Interviewer: This site on a Halieaceae peptidylprolyl isomerase mixes aromatic side chains with loops carrying both charges. How does a minibinder cover the greasy parts while satisfying their polar neighbours?

The target is: MAYLDVETELGAFCVLLLTDAAPITCNYFASLAKNNAFSDGSIFRIVSTNKHGEVEANPINVVQIGTHAAMAEQRSQVEHEHTGLTALQHDRWTVSAARFEPGELYGSFFVCLQREPALDFGGSRHADGKGFAAFGRVIDGHSVIQKAYVRAETDPCLTTRIAVSNIAYRE

The starting binder, our first reference, is: MKLTLDEIDELRKEIERKDGKEIRKEYLKYLKEGDKESYKKFLEFARKKFKNNEVAFKIVKEMFI

Folding the sequences together gives this model.
Amino acid sequence: MAYLDVETELGAFCVLLLTDAAPITCNYFASLAKNNAFSDGSIFRIVSTNKHGEVEANPINVVQIGTHAAMAEQRSQVEHEHTGLTALQHDRWTVSAARFEPGELYGSFFVCLQREPALDFGGSRHADGKGFAAFGRVIDGHSVIQKAYVRAETDPCLTTRIAVSNIAYRE
Amino acid sequence: MKLTLDEIDELRKEIERKDGKEIRKEYLKYLKEGDKESYKKFLEFARKKFKNNEVAFKIVKEMFI
Repeated sequence: MAYLDVETELGAFCVLLLTDAAPITCNYFASLAKNNAFSDGSIFRIVSTNKHGEVEANPINVVQIGTHAAMAEQRSQVEHEHTGLTALQHDRWTVSAARFEPGELYGSFFVCLQREPALDFGGSRHADGKGFAAFGRVIDGHSVIQKAYVRAETDPCLTTRIAVSNIAYRE
Repeated sequence: MKLTLDEIDELRKEIERKDGKEIRKEYLKYLKEGDKESYKKFLEFARKKFKNNEVAFKIVKEMFI
């Protein structure tokens, strides 16, 4: 089985890579970790229904991780392994790929704090209805994610980013 | 300020369809630099683009994952 070990200033958490279900998406993030593309990472964006108020028709609750270099320079078009294809769901602790167009990954992933049907295939969070490529699950360090989530602001992009010093691939 | 959730969702879809590529291009400038000044420039772009439309401005801040 394959994992990503994520070290943050709030502590560490571990992502189980669901490689059998989403092999292409898992390989994309595993390759980033192996190439040290996350060496200057952060939790930089938190989307929270408790902070957004009434303007979002499709609210979600997620903690998003990325690095500036990976997000700008490690963009790649891959096959879009949406939840209708993989039979995964965006449940609490599901780890999923941030994207622009379907399959257009930009070196960033997010953790769901609850069941988020709007992120599944056919869901309305993205206007194209194609959903997001779930590829992992947090299996340890849930308290670290919860500590990060408490720092949510009214603007999804954090004023002070939470440092992520390392993301390591482990088999 | 009294749009229904359905009207907010339709506005979001219209923004994505009409302006999504331009907004994405400006957001990528922020992602590359990653500092407070580059984010401020993104917000200034969004404010000018959607002048006097607070709902659209808030939608733009939330539209990327």

Designer: Each trial probes that by comparing swaps with the reference, the best design so far. All structures and binding outcomes here are computational predictions, not measurements.

Interviewer: Binder Asp9 touches target Ala57 and hydrogen-bonds to Asn58. What about aspartate 9 to asparagine?

Designer: It is predicted to be tolerated, and the reference stays. The amide keeps the Asn58 bond, so the charge seems dispensable.

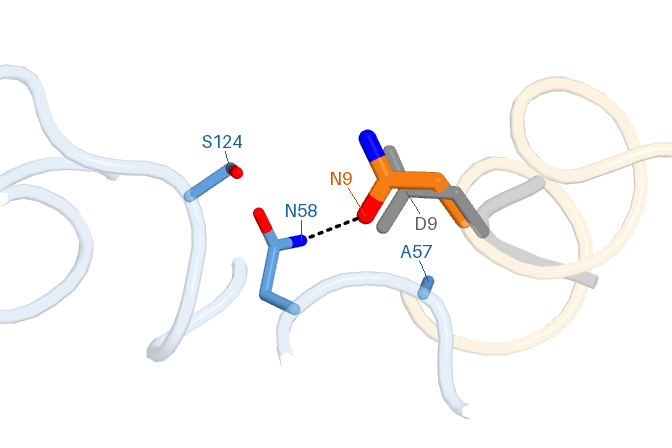
Aspartate 9 to asparagine, with the old side chain gray, the new orange, and target Ala57, Asn58 and Ser124 blue. Dashes in these pictures mark polar contacts in a single prediction; some don't hold up in repeat predictions, and the text doesn't count them.

Interviewer: Take aspartate 9 to tyrosine, glutamate 16 to valine, leucine 28 to isoleucine and leucine 31 to valine. The glutamate touches target Ala127; the leucines cover Phe44, Met71, Arg75, Phe100 and Tyr106.

Designer: Predicted affinity falls sharply. The binder shifts, its Ile28 losing target Arg75 and its Val31 losing Phe44. Beta-branched residues may suit this helix poorly, but their effect isn't isolated.

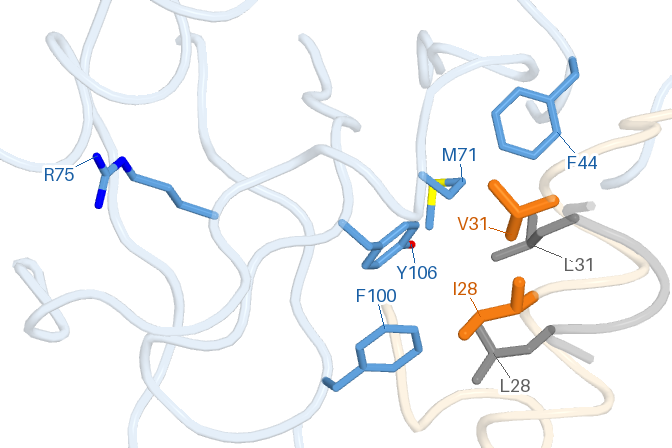
Leucine 31 to valine and leucine 28 to isoleucine, with target Phe44, Met71, Arg75, Phe100 and Tyr106.

Interviewer: And arginine 24 to lysine, tyrosine 30 to aspartate, glutamate 33 to aspartate and phenylalanine 64 to isoleucine? On the target, the arginine meets Phe100 and Glu104, the tyrosine Cys157 and Arg161, and the phenylalanine Arg45 and Phe100; the glutamate grazes His68.

Designer: That ranks far worse. No reliable binding arrangement emerges, so contacts cannot identify a culprit.

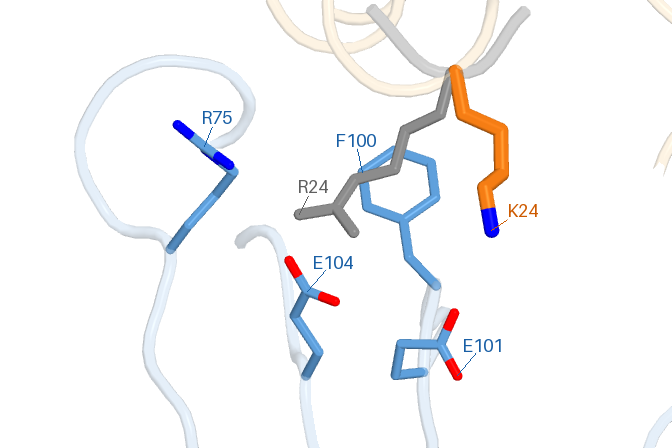
Arginine 24 to lysine, overlaid on the reference pose, with target Arg75, Phe100, Glu101 and Glu104.

Interviewer: What of phenylalanine 64 to glutamate alone? The ring rests against target Phe100, while the backbone bonds to Arg45.

Designer: It is predicted to be severely damaging, leaving the binder's placement uncertain. A negative charge may be unwelcome beside that aromatic surface.

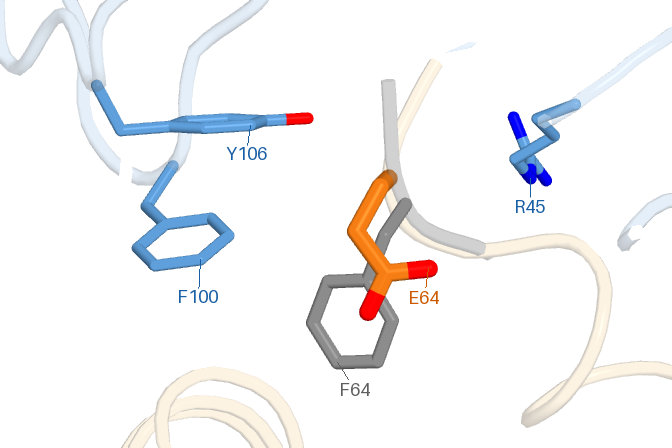
Phenylalanine 64 to glutamate, with target Arg45, Phe100 and Tyr106.

Interviewer: Consider aspartate 9 to glycine, lysine 58 to arginine, isoleucine 59 to threonine and phenylalanine 64 to alanine. The lysine leans on target Val55, which the isoleucine only brushes.

Designer: This ranks far worse, with no dependable complex. Glycine might loosen the first helix, though four swaps obscure the cause.

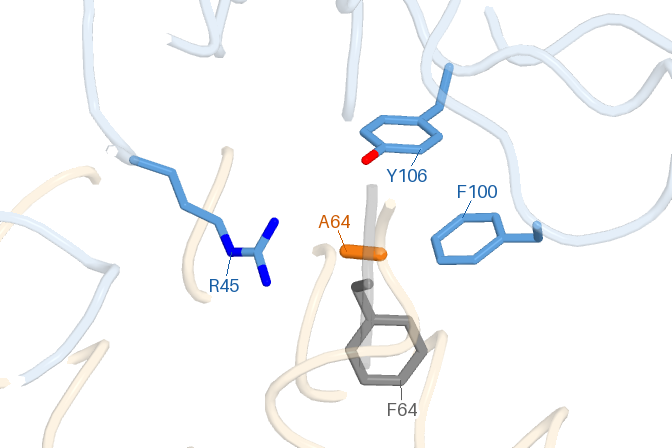
Phenylalanine 64 to alanine, with target Arg45, Phe100 and Tyr106.

Interviewer: How about glutamate 16 to glutamine, leucine 31 to phenylalanine, glutamate 33 to aspartate and lysine 58 to leucine? Binder Leu31 nestles among target Phe44, Met71 and Tyr106.

Designer: Predicted affinity drops steeply, and the binder has no clear placement. The larger ring could overfill that hollow, but that is conjecture.

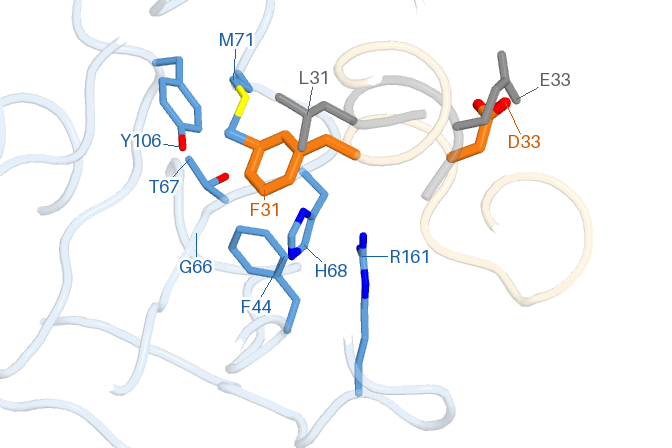
Leucine 31 to phenylalanine and glutamate 33 to aspartate, with target Phe44, His68, Met71 and Tyr106.

Interviewer: Back beside target Phe100, what does phenylalanine 64 to asparagine do?

Designer: It ranks about level, so the reference stands. Its Phe100 contact disappears, but the backbone bond to Arg45 survives. The ring seems optional, suggesting that glutamate's problem is its charge.

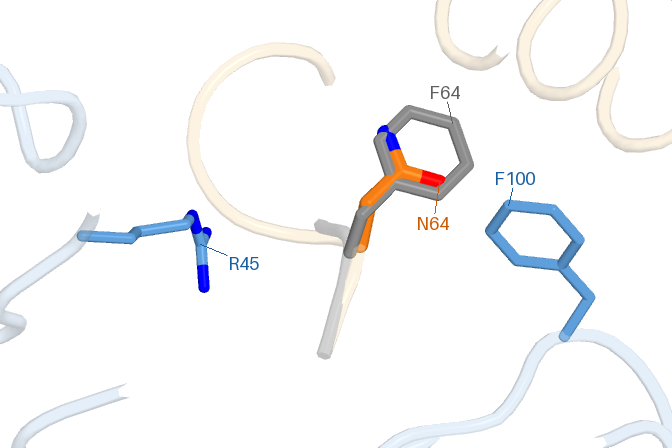
Phenylalanine 64 to asparagine, with target Arg45 and Phe100.

Interviewer: And aspartate 9 to tyrosine alone, replacing the partner of target Asn58?

Designer: It ranks worse. The ring reaches target Ser124 and Ala127 instead, and binder Arg12 loses its bond to the Ser124 backbone. The new contacts apparently don't repay those displaced.

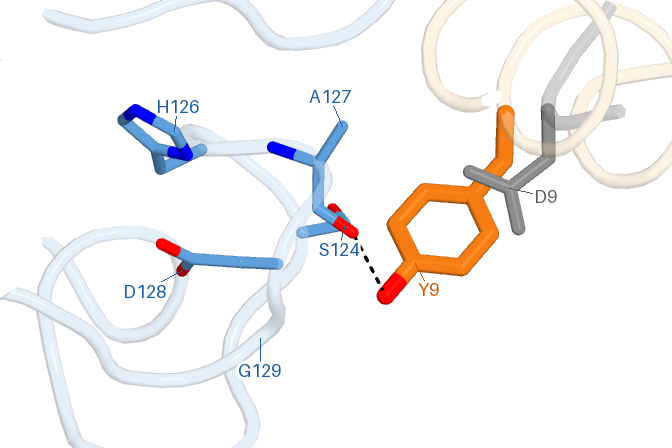
Aspartate 9 to tyrosine, the old binder overlaid on the new pose, with target Ser124, His126 and Ala127.

Interviewer: Binder Glu16 lies against target Ala127. What happens with glutamate 16 to tyrosine?

Designer: Predicted affinity rises, and this becomes the reference. Tyrosine keeps Ala127, adds packing against target His126 and hydrogen-bonds to Glu101. A ring tipped with a hydrogen-bond donor probably suits this acidic neighbourhood better than another carboxylate.

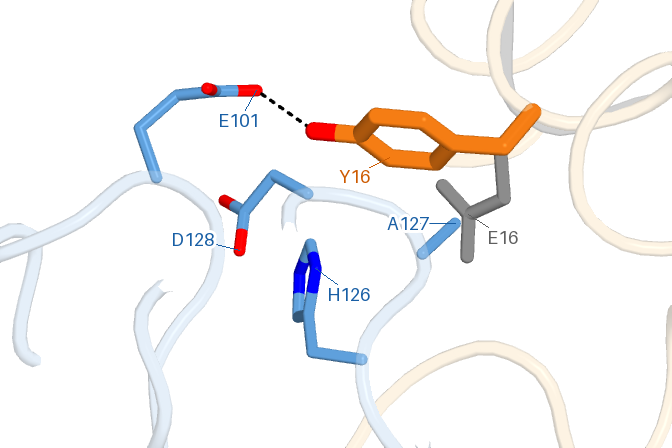
Glutamate 16 to tyrosine, with target Glu101, His126, Ala127 and Asp128.

Interviewer: Now take arginine 24 to glutamate, leucine 28 to methionine, lysine 32 to alanine and leucine 43 to isoleucine. Their target partners include, respectively, Glu104 through a salt bridge, Phe100, Ala72 and, faintly, Asp155.

Designer: The set is predicted to be damaging. Methionine preserves the packing, alanine hardly reaches the target, and glutamate sits near target Glu101 and Glu104. Repulsion without compensation may contribute.

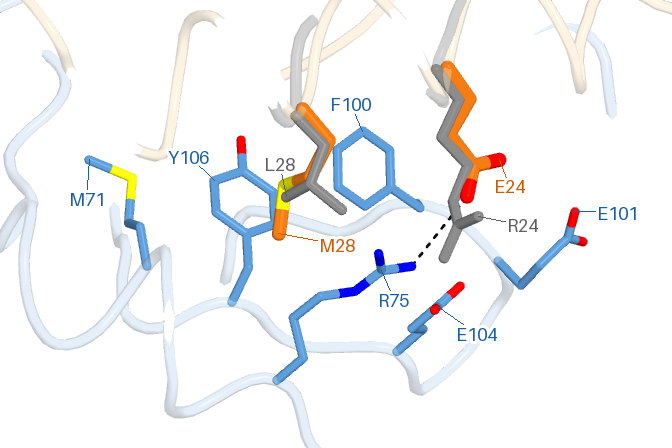
Arginine 24 to glutamate and leucine 28 to methionine, with target Arg75, Phe100, Glu101 and Glu104.

Interviewer: In a binder loop, the Gly34 backbone bonds to target Arg161. What about glycine 34 to lysine?

Designer: It ranks far worse. The binder moves, and lysine finds no lasting partner. In this setting, the turn may need glycine's flexibility.

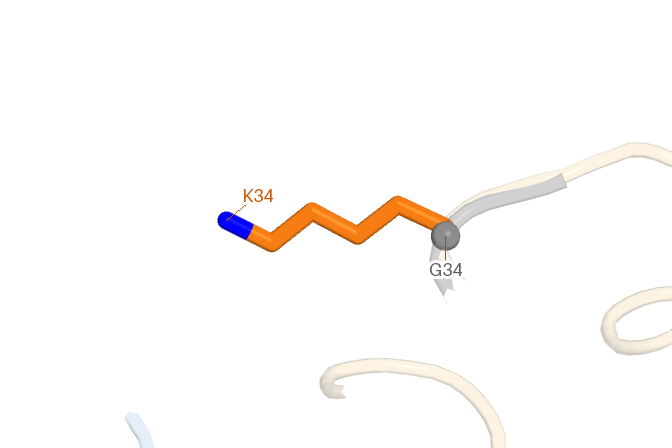
Glycine 34 to lysine, the old binder overlaid on the new pose, with no target residue near enough to draw.

Interviewer: And leucine 5 to tryptophan, glutamate 33 to alanine, glutamate 62 to lysine and isoleucine 65 to lysine? The first two positions skim the target. Binder Glu62 bonds through its backbone to target Arg125, and the isoleucine sits against Val62, Phe110 and Phe132.

Designer: Predicted affinity plunges, without a trustworthy arrangement. Lysines beside an arginine and inside a hydrophobic pocket are plausible causes, neither tested alone.

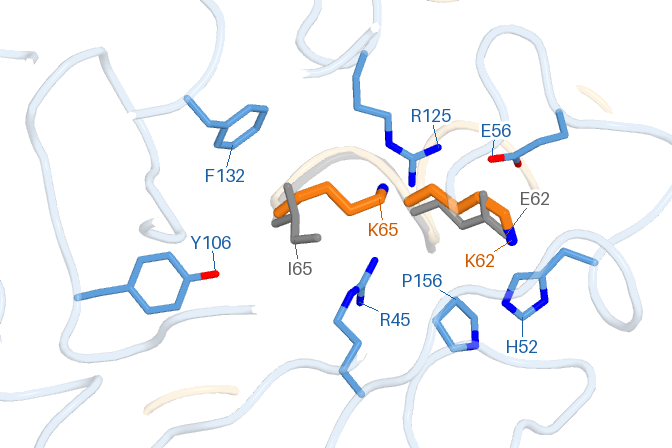
Isoleucine 65 to lysine and glutamate 62 to lysine, with target Arg45, Tyr106, Arg125 and Phe132.

Interviewer: Binder Tyr16 engages target Glu101, His126 and Ala127. How does tyrosine 16 to isoleucine fare?

Designer: It is predicted to be very damaging. Isoleucine merely grazes Ala127, suggesting that hydrophobicity cannot replace tyrosine's reach and hydroxyl.

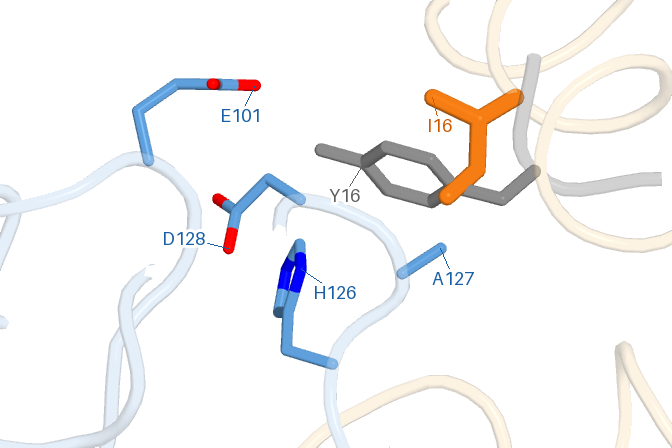
Tyrosine 16 to isoleucine, with target Glu101, His126 and Ala127.

Interviewer: What about aspartate 9 to asparagine on this reference, where the aspartate still bonds to target Asn58?

Designer: The ranking hardly moves, and the swap isn't kept. Asparagine only brushes target Asn58 and Ser124, so even that hydrogen bond seems expendable.

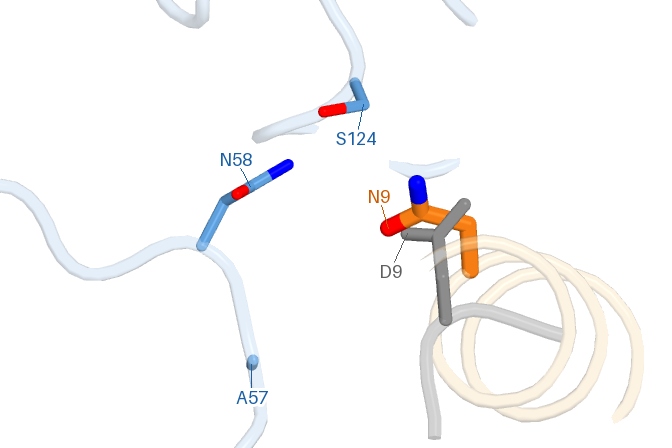
Aspartate 9 to asparagine, with target Ala57, Asn58 and Ser124.

Interviewer: Consider tyrosine 27 to histidine, leucine 28 to phenylalanine, glutamate 33 to phenylalanine and methionine 63 to leucine. The first two press against target Phe100; the others graze His68 and Arg45, respectively.

Designer: Predicted affinity falls. Binder Phe28 retains the packing, but histidine scarcely reaches target Phe100, and binder Leu31 loses target Met71. Poorer coverage of this hydrophobic patch may explain it.

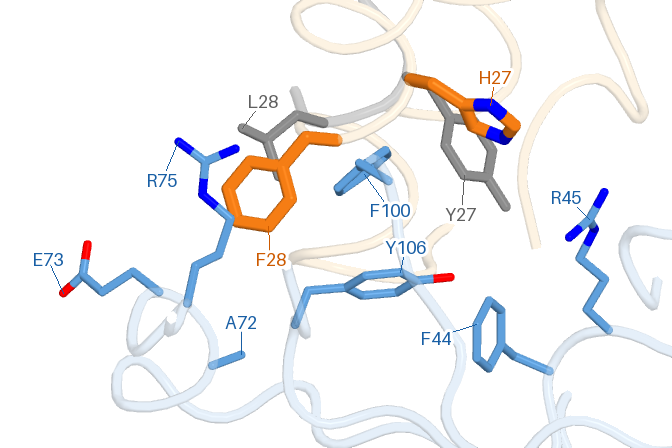
Leucine 28 to phenylalanine and tyrosine 27 to histidine, with target Phe44, Arg75, Phe100 and Tyr106.

Interviewer: And arginine 24 to glutamate, glycine 34 to lysine, lysine 58 to leucine and glutamate 62 to aspartate? The old residues bond to target Glu104, Arg161, Glu54 and Arg125, respectively, and the glutamate also sits near target Glu56.

Designer: The combination is predicted to be advantageous and becomes the reference. Binder Asp62 forms salt bridges with target Arg45 and Arg125, and the leucine covers Val55. Binder Glu24 pairs with target Arg75, though still near Glu101 and Glu104. Binder Lys34 lies along target Phe44, Gly66 and His68, bonding to the Thr67 backbone.

Three of these swaps also appear in designs that rank worse. The shorter aspartate might seat the binder so they fit, but no trial isolates it.

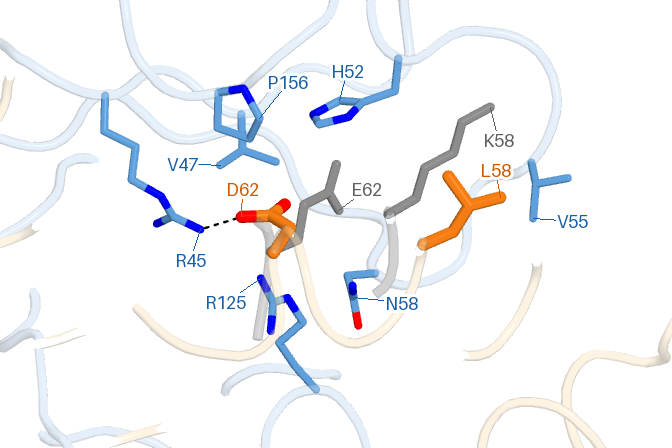
Glutamate 62 to aspartate and lysine 58 to leucine, with target Arg45, Val55, Asn58 and Arg125.

Interviewer: Which design is best overall?

Designer: That one, carrying those four swaps and Tyr16. It ranks far better than the start, with a confidently predicted interface.

Its sequence is: MKLTLDEIDELRKEIYRKDGKEIEKEYLKYLKEKDKESYKKFLEFARKKFKNNEVAFLIVKDMFI

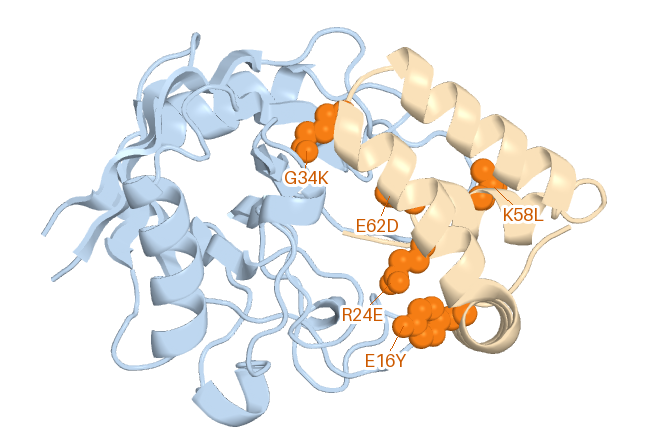
The final complex, with the target pale blue, the binder pale orange and side chains differing from the start as orange spheres.

Interviewer: So what does this target want?

Designer: The predictions favor tyrosine at binder position 16, reaching target Glu101 and His126; that is the clearest single gain. Less directly, they favor binder Tyr27, Leu28 and Leu31 over the patch around target Phe100, and binder Ile65 against target Phe110 and Phe132. Binder Asp62, bridging two target arginines, is favored together with Glu24, Lys34 and Leu58.

Positions 9 and 64 accept asparagine. The predictions discourage tyrosine at 9, isoleucine at 16, glutamate at 64 and lysine at 34 on its own, and, more tentatively, resizing position 31 or putting a charged side chain at 65.